The target is the large ribosomal subunit protein bL21 from Planctomycetota.

Target sequence: MYAIIDNGGKQYKVRTGDEVQVDLMDAEEGELIEFDRVLMVGGNGEARIGTPALFGARVLAEVIRHEKGPKLTMMRFQATKTRQAKKGHRQKYTCVLIREIHPE
Starting binder, a nanobody, with both chains numbered sequentially: EVQLVESGGGLVQAGGSLRLSCAASGFTVSSYNMYWYRQAPGKEREWVAAILSDGSTRYADSVKGRFTISRDNSKNTVYLQMNSLKPEDTAVYYCNVLLKDDDGDANEYWGQGTQVTVSS

Predicted complex (target, then binder):
């Protein structure tokens, strides 16, 4: 059984036991959270598809850690002069362990 | 070495009670979320109950009001008190913890499981 969740405008396909990297969340490591915007549940038998979401469906997850992605270098041009400025950026993520999928 | 050892399973009549124990070694149970899962033959493993590091508890809807998770920090042991047992509760019950290693990665640990059989 799997679910497709919507978190922060992005969709993730998840199964119980998966470690999933989502956009940074305001949650502490070890916190047990619920994703309550579930778009679809499927896997073994009849799929349930939300319009747009399945009310009552939720996904239980444990926050493992927060982490930064690879360092990205951005180049910028100033309009008054041709000048490049380097700025580092690292996307921030929250890793969670999927504990349970509640289809309803 | 991290170890989880479940005990207390057995055969019980419907409506009966049973208490499972999960003895832990290699870590302190009060520092982590501790979980009970169960798996019936031919089914996926399902979550049953959790006791969080702060002592709060959560339960699957199917067991709310019948099962109680607790811990004894002096014995480093987690318990699952199961009351009003039904044939549908027949499964192997597993204790589980998620620990962080030295690299910051999380590792799940599972016990061997203890069989609970509820006869009608």
């Amino acid at each position: 059984m799997y679910a497709i969740i919507d978190n922060g405008g992005k969709q993730y396909k998840v199964r119980t036991g998966d470690e999933v990297q989502v956009d940074l969340m305001d949650a502490e490591e070890g916190e047990l959270i619920e994703f309550d915007r579930v778009l679809m549940v499927g896997g073994n038998g009849e799929a349930r598809i939300g319009t747009p979401a399945l009310f009552g469906a939720r996904v239980l997850a444990e926050v493992i850690r927060h982490e930064k992605g690879p360092k990205l270098t951005m180049m910028r041009f100033q309009a008054t002069k041709t000048r490049q400025a380097k700025k580092g950026h690292r996307q921030k993520y929250t890793c969670v362990l999927i504990r349970e999928i509640h289809p309803e | 070495e991290v170890q989880l050892v479940e005990s207390g399973g057995g055969l019980v009549q419907a409506g009966g009670s049973l208490r499972l124990s999960c003895a832990a070694s290699g870590f302190t149970v009060s520092s982590y979320n501790m979980y009970w899962y169960r798996q019936a033959p031919g089914k996926e493993r399902e979550w049953v109950a959790a006791i969080l590091s702060d002592g709060s508890t959560r339960y699957a809807d199917s067991v709310k009001g019948r099962f109680t998770i607790s811990r004894d920090n002096s014995k480093n042991t987690v318990y699952l008190q199961m009351n009003s047992l039904k044939p549908e509760d027949t499964a192997v019950y597993y204790c589980n913890v998620l620990l962080k290693d030295d690299d910051g990665d999380a590792n799940e640990y599972w016990g061997q499981g203890t069989q609970v059989t509820v006869s009608s």

Every structure and every effect on binding described here is a computational call, resting on how a structure prediction model judged the interface, and none of it has been measured in a lab.

The first variant carried N107->T, a swap in CDR3. Scored against the starting design, its binding was predicted to be better, so T107 was carried forward. The contacts don't explain why. Neither the old asparagine nor the new threonine had a steady contact with the target, and the only recorded change was a loss elsewhere: the binder's E44 gave up a hydrogen bond to the target's N44.

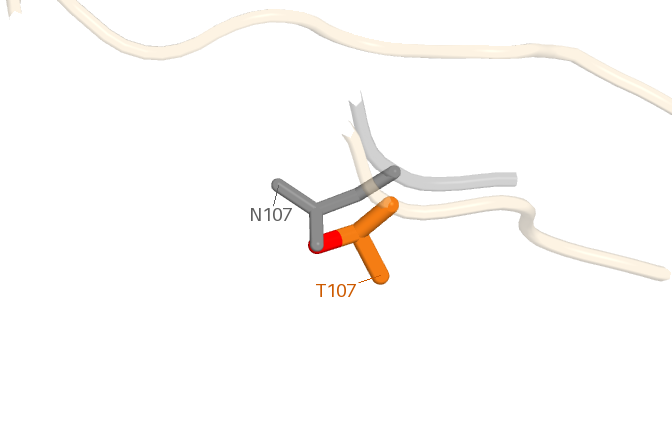
N107->T, with the old side chain in gray and the new one in orange; no target residue (blue) is close enough to be drawn. These views use one predicted model apiece and draw its polar contacts as dashes; only those that persist from model to model count as bonds in the text.

Next came G104->N + A106->S, also in CDR3. This pair was expected to weaken the complex with the target, and the working design stayed as it was. G104 had only grazed the target's R65, while N104 settled against it more fully. S106 kept the same light touch on the target's I64 and R65 that A106 had. On paper that is a small gain in contact, so the contacts don't account for the result, and the pair can't say which swap was responsible.

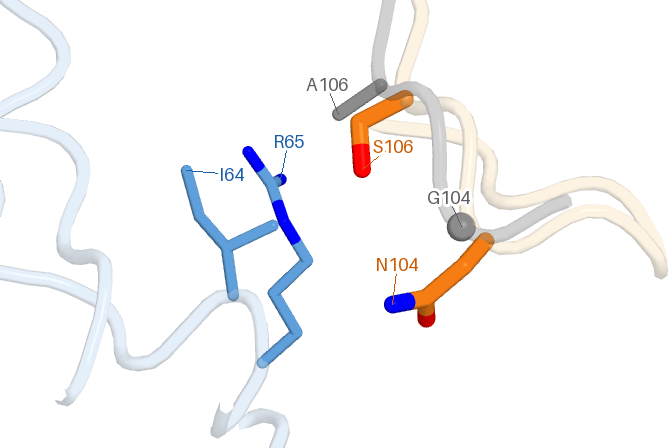
G104->N + A106->S beside the target's I64 and R65.

In CDR1, Y35->H was tried alone. Judged against the working design, it was predicted to confer improved binding to the target, and H35 was kept. Y35 had lain against the target's L32, E62 and R99, with a hydrogen bond to E62. H35 let go of L32 but bonded to both E62 and R99, still resting against R99. The binder's R58 also gained a hydrogen bond to the backbone of the target's L32. A plausible reason is that a smaller, polar ring suits this charged pair better than a bulkier one.

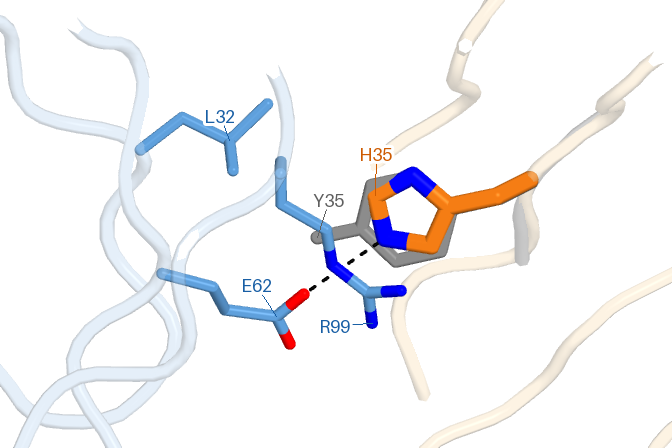
Y35->H beside the target's L32, E62 and R99.

K100->L replaced a CDR3 lysine with leucine. The mutant was classed, by prediction, as strongly affinity-reducing, and the working design kept its lysine. K100 had been busy: a salt bridge with the target's E29, a hydrogen bond to the backbone of I64, and packing against I64 as well. The model could not place L100 with confidence, so its contacts are unknown. Leucine carries no charge, though, so it cannot replace the salt bridge, which probably explains much of the loss.

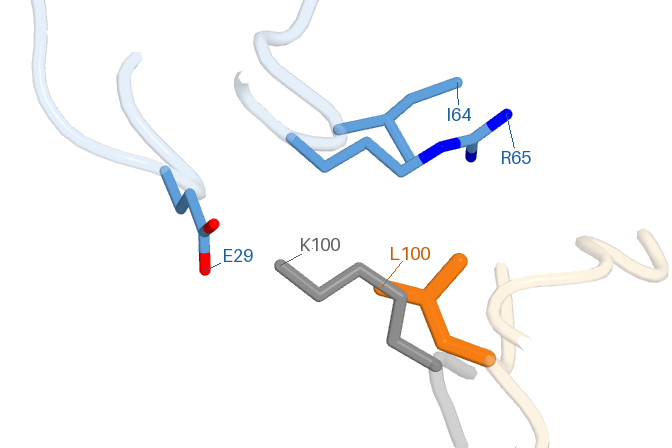
K100->L beside the target's E29, I64 and R65.

L98->Y was scored against the working design, and its binding was predicted to be far worse. It was dropped. L98, in CDR3, had nestled against the target's I64 and L97, a greasy contact between nonpolar side chains. Y98 had no reliable placement. Tyrosine is larger and more polar than leucine, so it may simply fit this nonpolar spot less well.

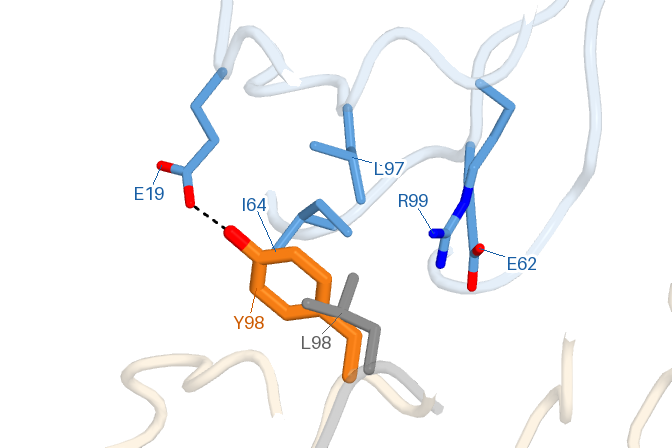
L98->Y beside the target's E19, E62, I64, L97 and R99.

R58->M, in CDR2, was expected to weaken the complex with the target by a wide margin, so R58 remained. That arginine had reached the target in three ways: a hydrogen bond to the backbone of L32, packing on L32, and a salt bridge with E34. M58 kept only the packing. Farther along, the binder's G104 lost a backbone hydrogen bond to the target's R65. The likely trouble is that methionine gave up the polar contacts and offered no new contact in exchange.

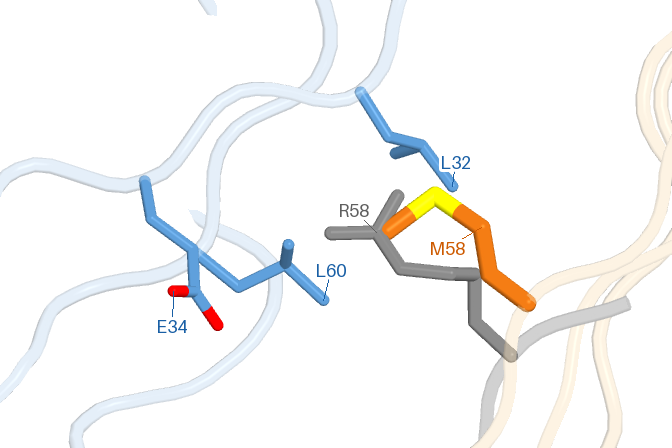
R58->M beside the target's L32, E34 and L60.

L52->Y + D105->S paired a CDR2 swap with one in CDR3. Judged against the working design, it was predicted to confer greatly diminished binding to the target, and neither swap was kept. Y52 still packed on the target's L32 and added a hydrogen bond to E100. S105 now lay against the target's R65, where D105 had made no steady contact, and the binder's A106 packed on I64. But the whole pose shifted. The binder's W47 came away from the target's L60, and R58 lost both its contacts with L32. Tyrosine's extra size may have forced the shift, though the pair leaves that unsettled.

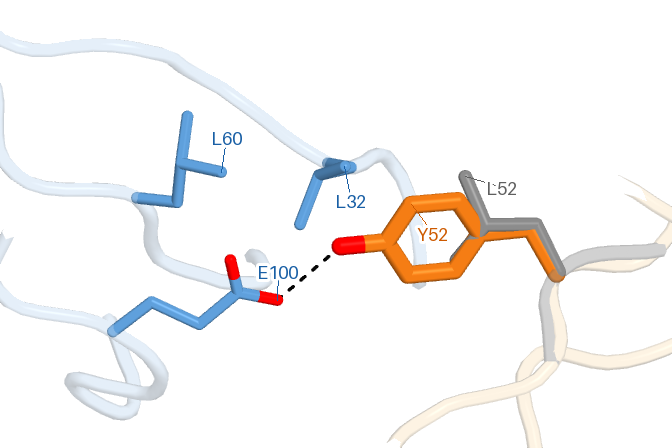
L52->Y beside the target's L32, L60 and E100, with the old binder laid onto the new pose.

H35->Y + K100->L put tyrosine back at 35 and leucine again at 100. The double mutant was classed, by prediction, as strongly affinity-reducing, and both swaps were discarded. Neither new side chain could be placed with confidence, so the new contacts can't be read. What was at stake is clear: H35's bonds to the target's E62 and R99, and K100's salt bridge with E29. K100->L had already been predicted to be very costly by itself, which fits, but this pair doesn't divide the blame.

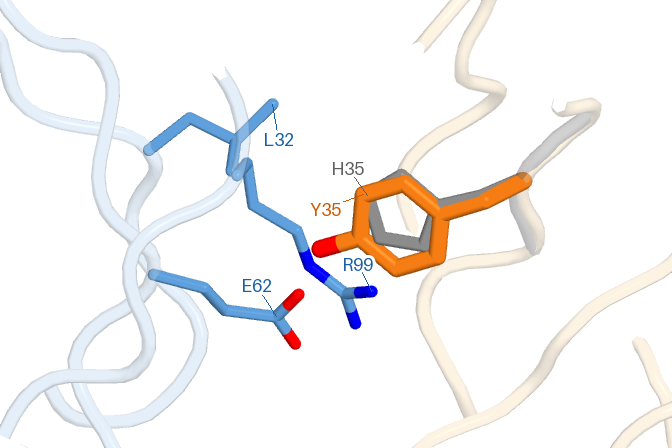
H35->Y beside the target's L32, E62 and R99, with the variant laid onto the earlier design's pose.

R58->W + G104->N came next. Scored against the working design, the variant's binding was predicted to be better, and both swaps were carried forward. W58 gave up R58's hydrogen bond to the backbone of L32 and its salt bridge with the target's E34. In return it packed across both L32 and L60. N104 kept the backbone hydrogen bond to the target's R65 that G104 had made. The broad aromatic surface of tryptophan probably suits two neighboring leucines, but the swaps came together, so the gain can't be pinned on either.

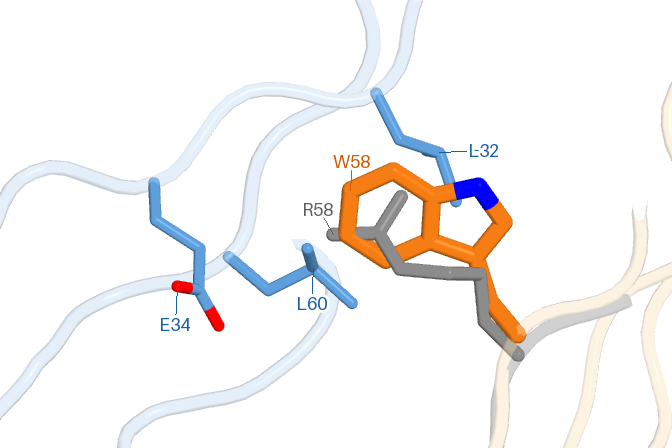
R58->W beside the target's L32, E34 and L60.

H35->K was expected to weaken the complex with the target severely, and H35 stayed. K35 didn't lack for contacts: a salt bridge with the target's E62, a hydrogen bond to the backbone of G30, and packing on L32. But the binder sat in a different pose, and the contacts H35 had made with the target's R99 were gone. Lysine and arginine are both positively charged, so repulsion between them may have helped push the binder out of place.

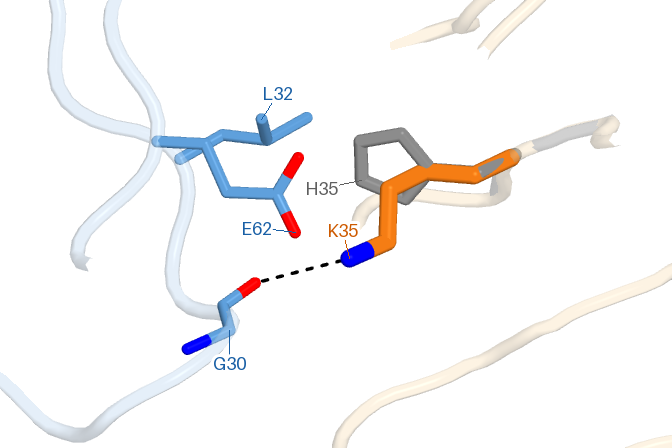
H35->K beside the target's G30, L32 and E62, with the old binder laid onto the new pose.

K100->R kept the positive charge at position 100. Judged against the working design, it was still predicted to confer greatly diminished binding to the target, and K100 was retained. R100 packed on the target's I64 as before, but its salt bridge went to E62 instead of E29, and the hydrogen bond to the backbone of I64 disappeared. Arginine is bulkier than lysine, which may be why it didn't reproduce the same set of contacts.

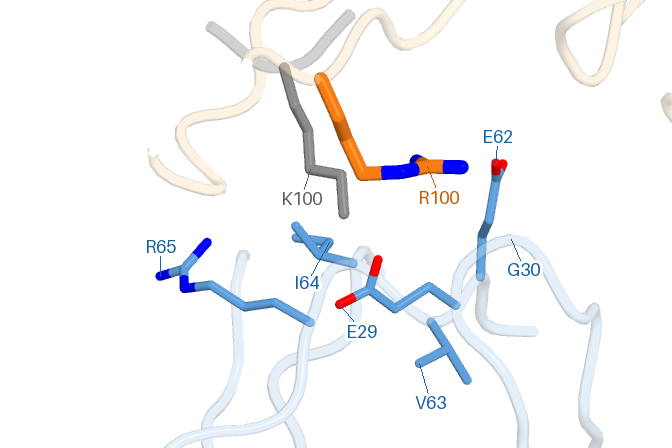
K100->R beside the target's E29, G30, E62, V63, I64 and R65.

H35->Y was then tested alone. The mutant was classed, by prediction, as strongly affinity-reducing, and H35 stayed in place. Y35 had contacts to spare, packing on the target's L32, E62 and R99 and bonding to E62 and R99. The costs showed up among its neighbors in the binder. N33 no longer packed on the target's E62, W47 no longer packed on R99, and Y37 traded its bond to R99's side chain for one to its backbone. The larger ring may have crowded those neighbors.

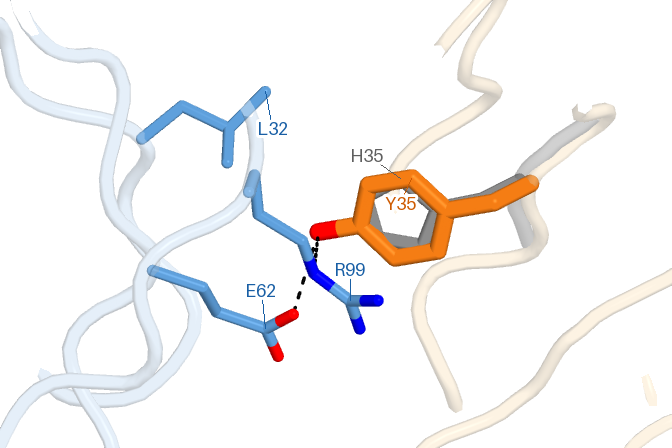
H35->Y beside the target's L32, E62 and R99.

A106->W put the largest side chain in place of one of the smallest. Scored against the working design, its binding was predicted to be far worse, and A106 was kept. W106 did pick up contacts, packing on the target's I64 and bonding to its backbone, where A106 had only brushed past I64 and R65. But K100 lost both its contacts with I64, and L98 lost its packing on the target's L97. Sheer bulk probably displaced better-placed neighbors.

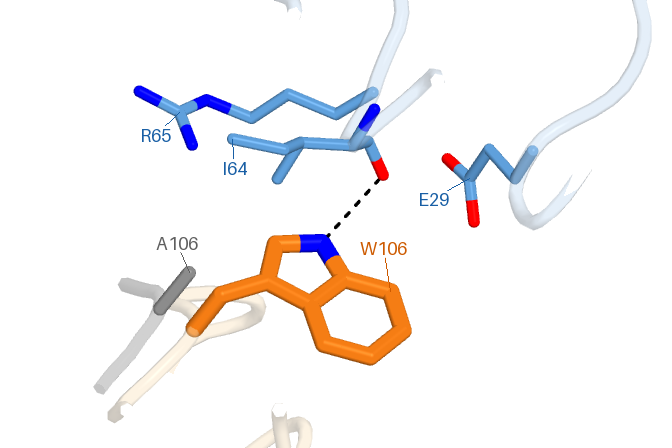
A106->W beside the target's E29, I64 and R65.

A50->D, in CDR2, was expected to weaken the complex with the target by a large margin, and A50 was left alone. Alanine had made only a light touch on the target's L32, and D50 could not be placed reliably. A negative charge beside a nonpolar leucine is a poor match, which may be reason enough.

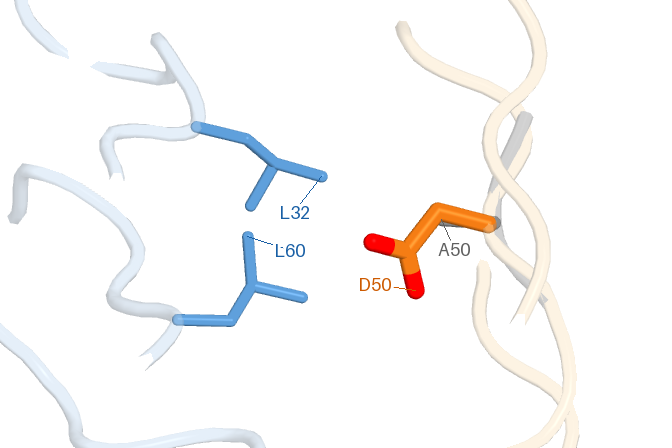
A50->D beside the target's L32 and L60, with the variant laid onto the earlier design's pose.

L52->W + N96->R changed CDR2 and CDR3 at once. Judged against the working design, the pair was predicted to confer greatly diminished binding to the target, and neither swap was kept. L52 had packed on the target's L32, and N96 had held a hydrogen bond to R99. Neither replacement could be placed with confidence. R96 would bring a positive charge toward the target's own arginine, a likely source of repulsion, but the share owed to W52 is unknown.

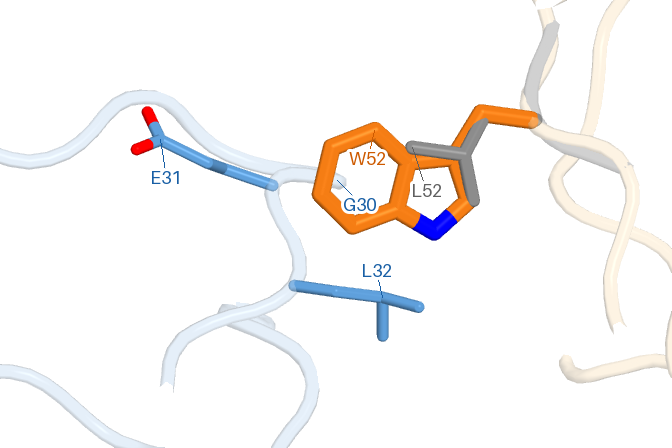
L52->W beside the target's G30, E31 and L32, with the variant laid onto the earlier design's pose.

N33->Y + L52->G joined swaps in CDR1 and CDR2. The double mutant was classed, by prediction, as strongly affinity-reducing, and the working design was unchanged. N33 had bonded to the target's E62 and to the backbone of G30. Y33 packed on G30, E31 and L32 instead, with no hydrogen bond. G52 has no side chain to offer, and its contact with L32 vanished. Some binder neighbors gained packing: H35 on the target's L32, W58 on E34, L98 on E62. Others lost contacts: E44 with the backbone of M1, K100's packing on I64, and N104's backbone bond to R65. The likeliest summary is that nonspecific packing didn't make up for the lost polar bonds, though the two swaps can't be separated.

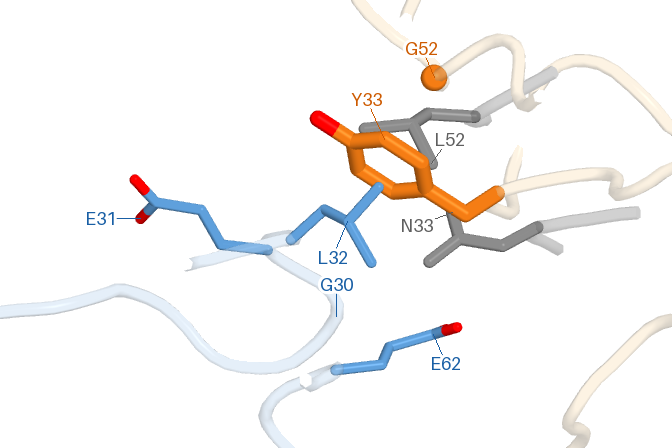
N33->Y + L52->G beside the target's G30, E31, L32 and E62.

The best design overall therefore carries Y35->H, R58->W, G104->N and N107->T. It is predicted to bind far better than the starting design, with a confidently modelled interface, though whether it really binds is unknown.

Final design: EVQLVESGGGLVQAGGSLRLSCAASGFTVSSYNMHWYRQAPGKEREWVAAILSDGSTWYADSVKGRFTISRDNSKNTVYLQMNSLKPEDTAVYYCNVLLKDDDNDATEYWGQGTQVTVSS

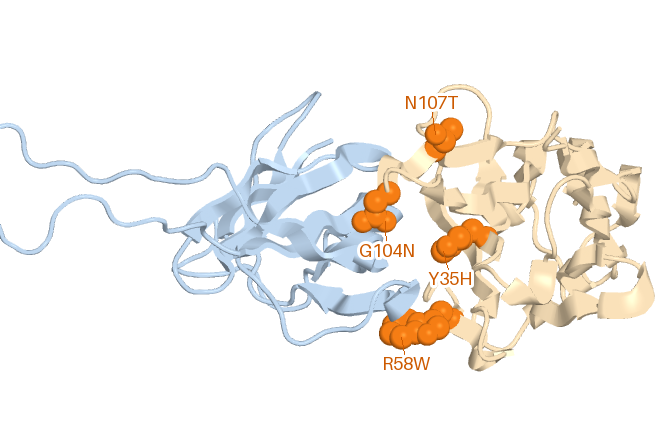
The whole final complex, with the target in pale blue, the binder in pale orange, and the side chains that differ from the start as orange spheres.

What does this target want from a binder? The predictions favor a lysine at position 100, reaching the target's E29 and I64: leucine lost the charge, arginine kept it, and both were far worse. At 35 they favor histidine, a modest polar ring between the target's E62 and R99, over tyrosine or lysine.

Around the target's L32 and L60, they favor nonpolar surface. Tryptophan at 58 did well, though only alongside N104, while methionine did poorly. Leucine looks best at 52, since tyrosine, tryptophan and glycine all fared badly, but each was tested with a partner. Leucine at 98 suits the target's I64 and L97 better than tyrosine.

Asparagines at 33 and 96 supply hydrogen bonds to the target and seem worth keeping, again on evidence from paired swaps. The binder's acidic D61 and E108 form salt bridges with the target's R58 and R99, but were never varied. Threonine at 107 helped for no visible reason.

The things to avoid are a charge at 50, a bulky side chain at 106, and added positive charge near the target's R99. More broadly, a new contact was often a poor trade when it disturbed neighbors that were already well placed.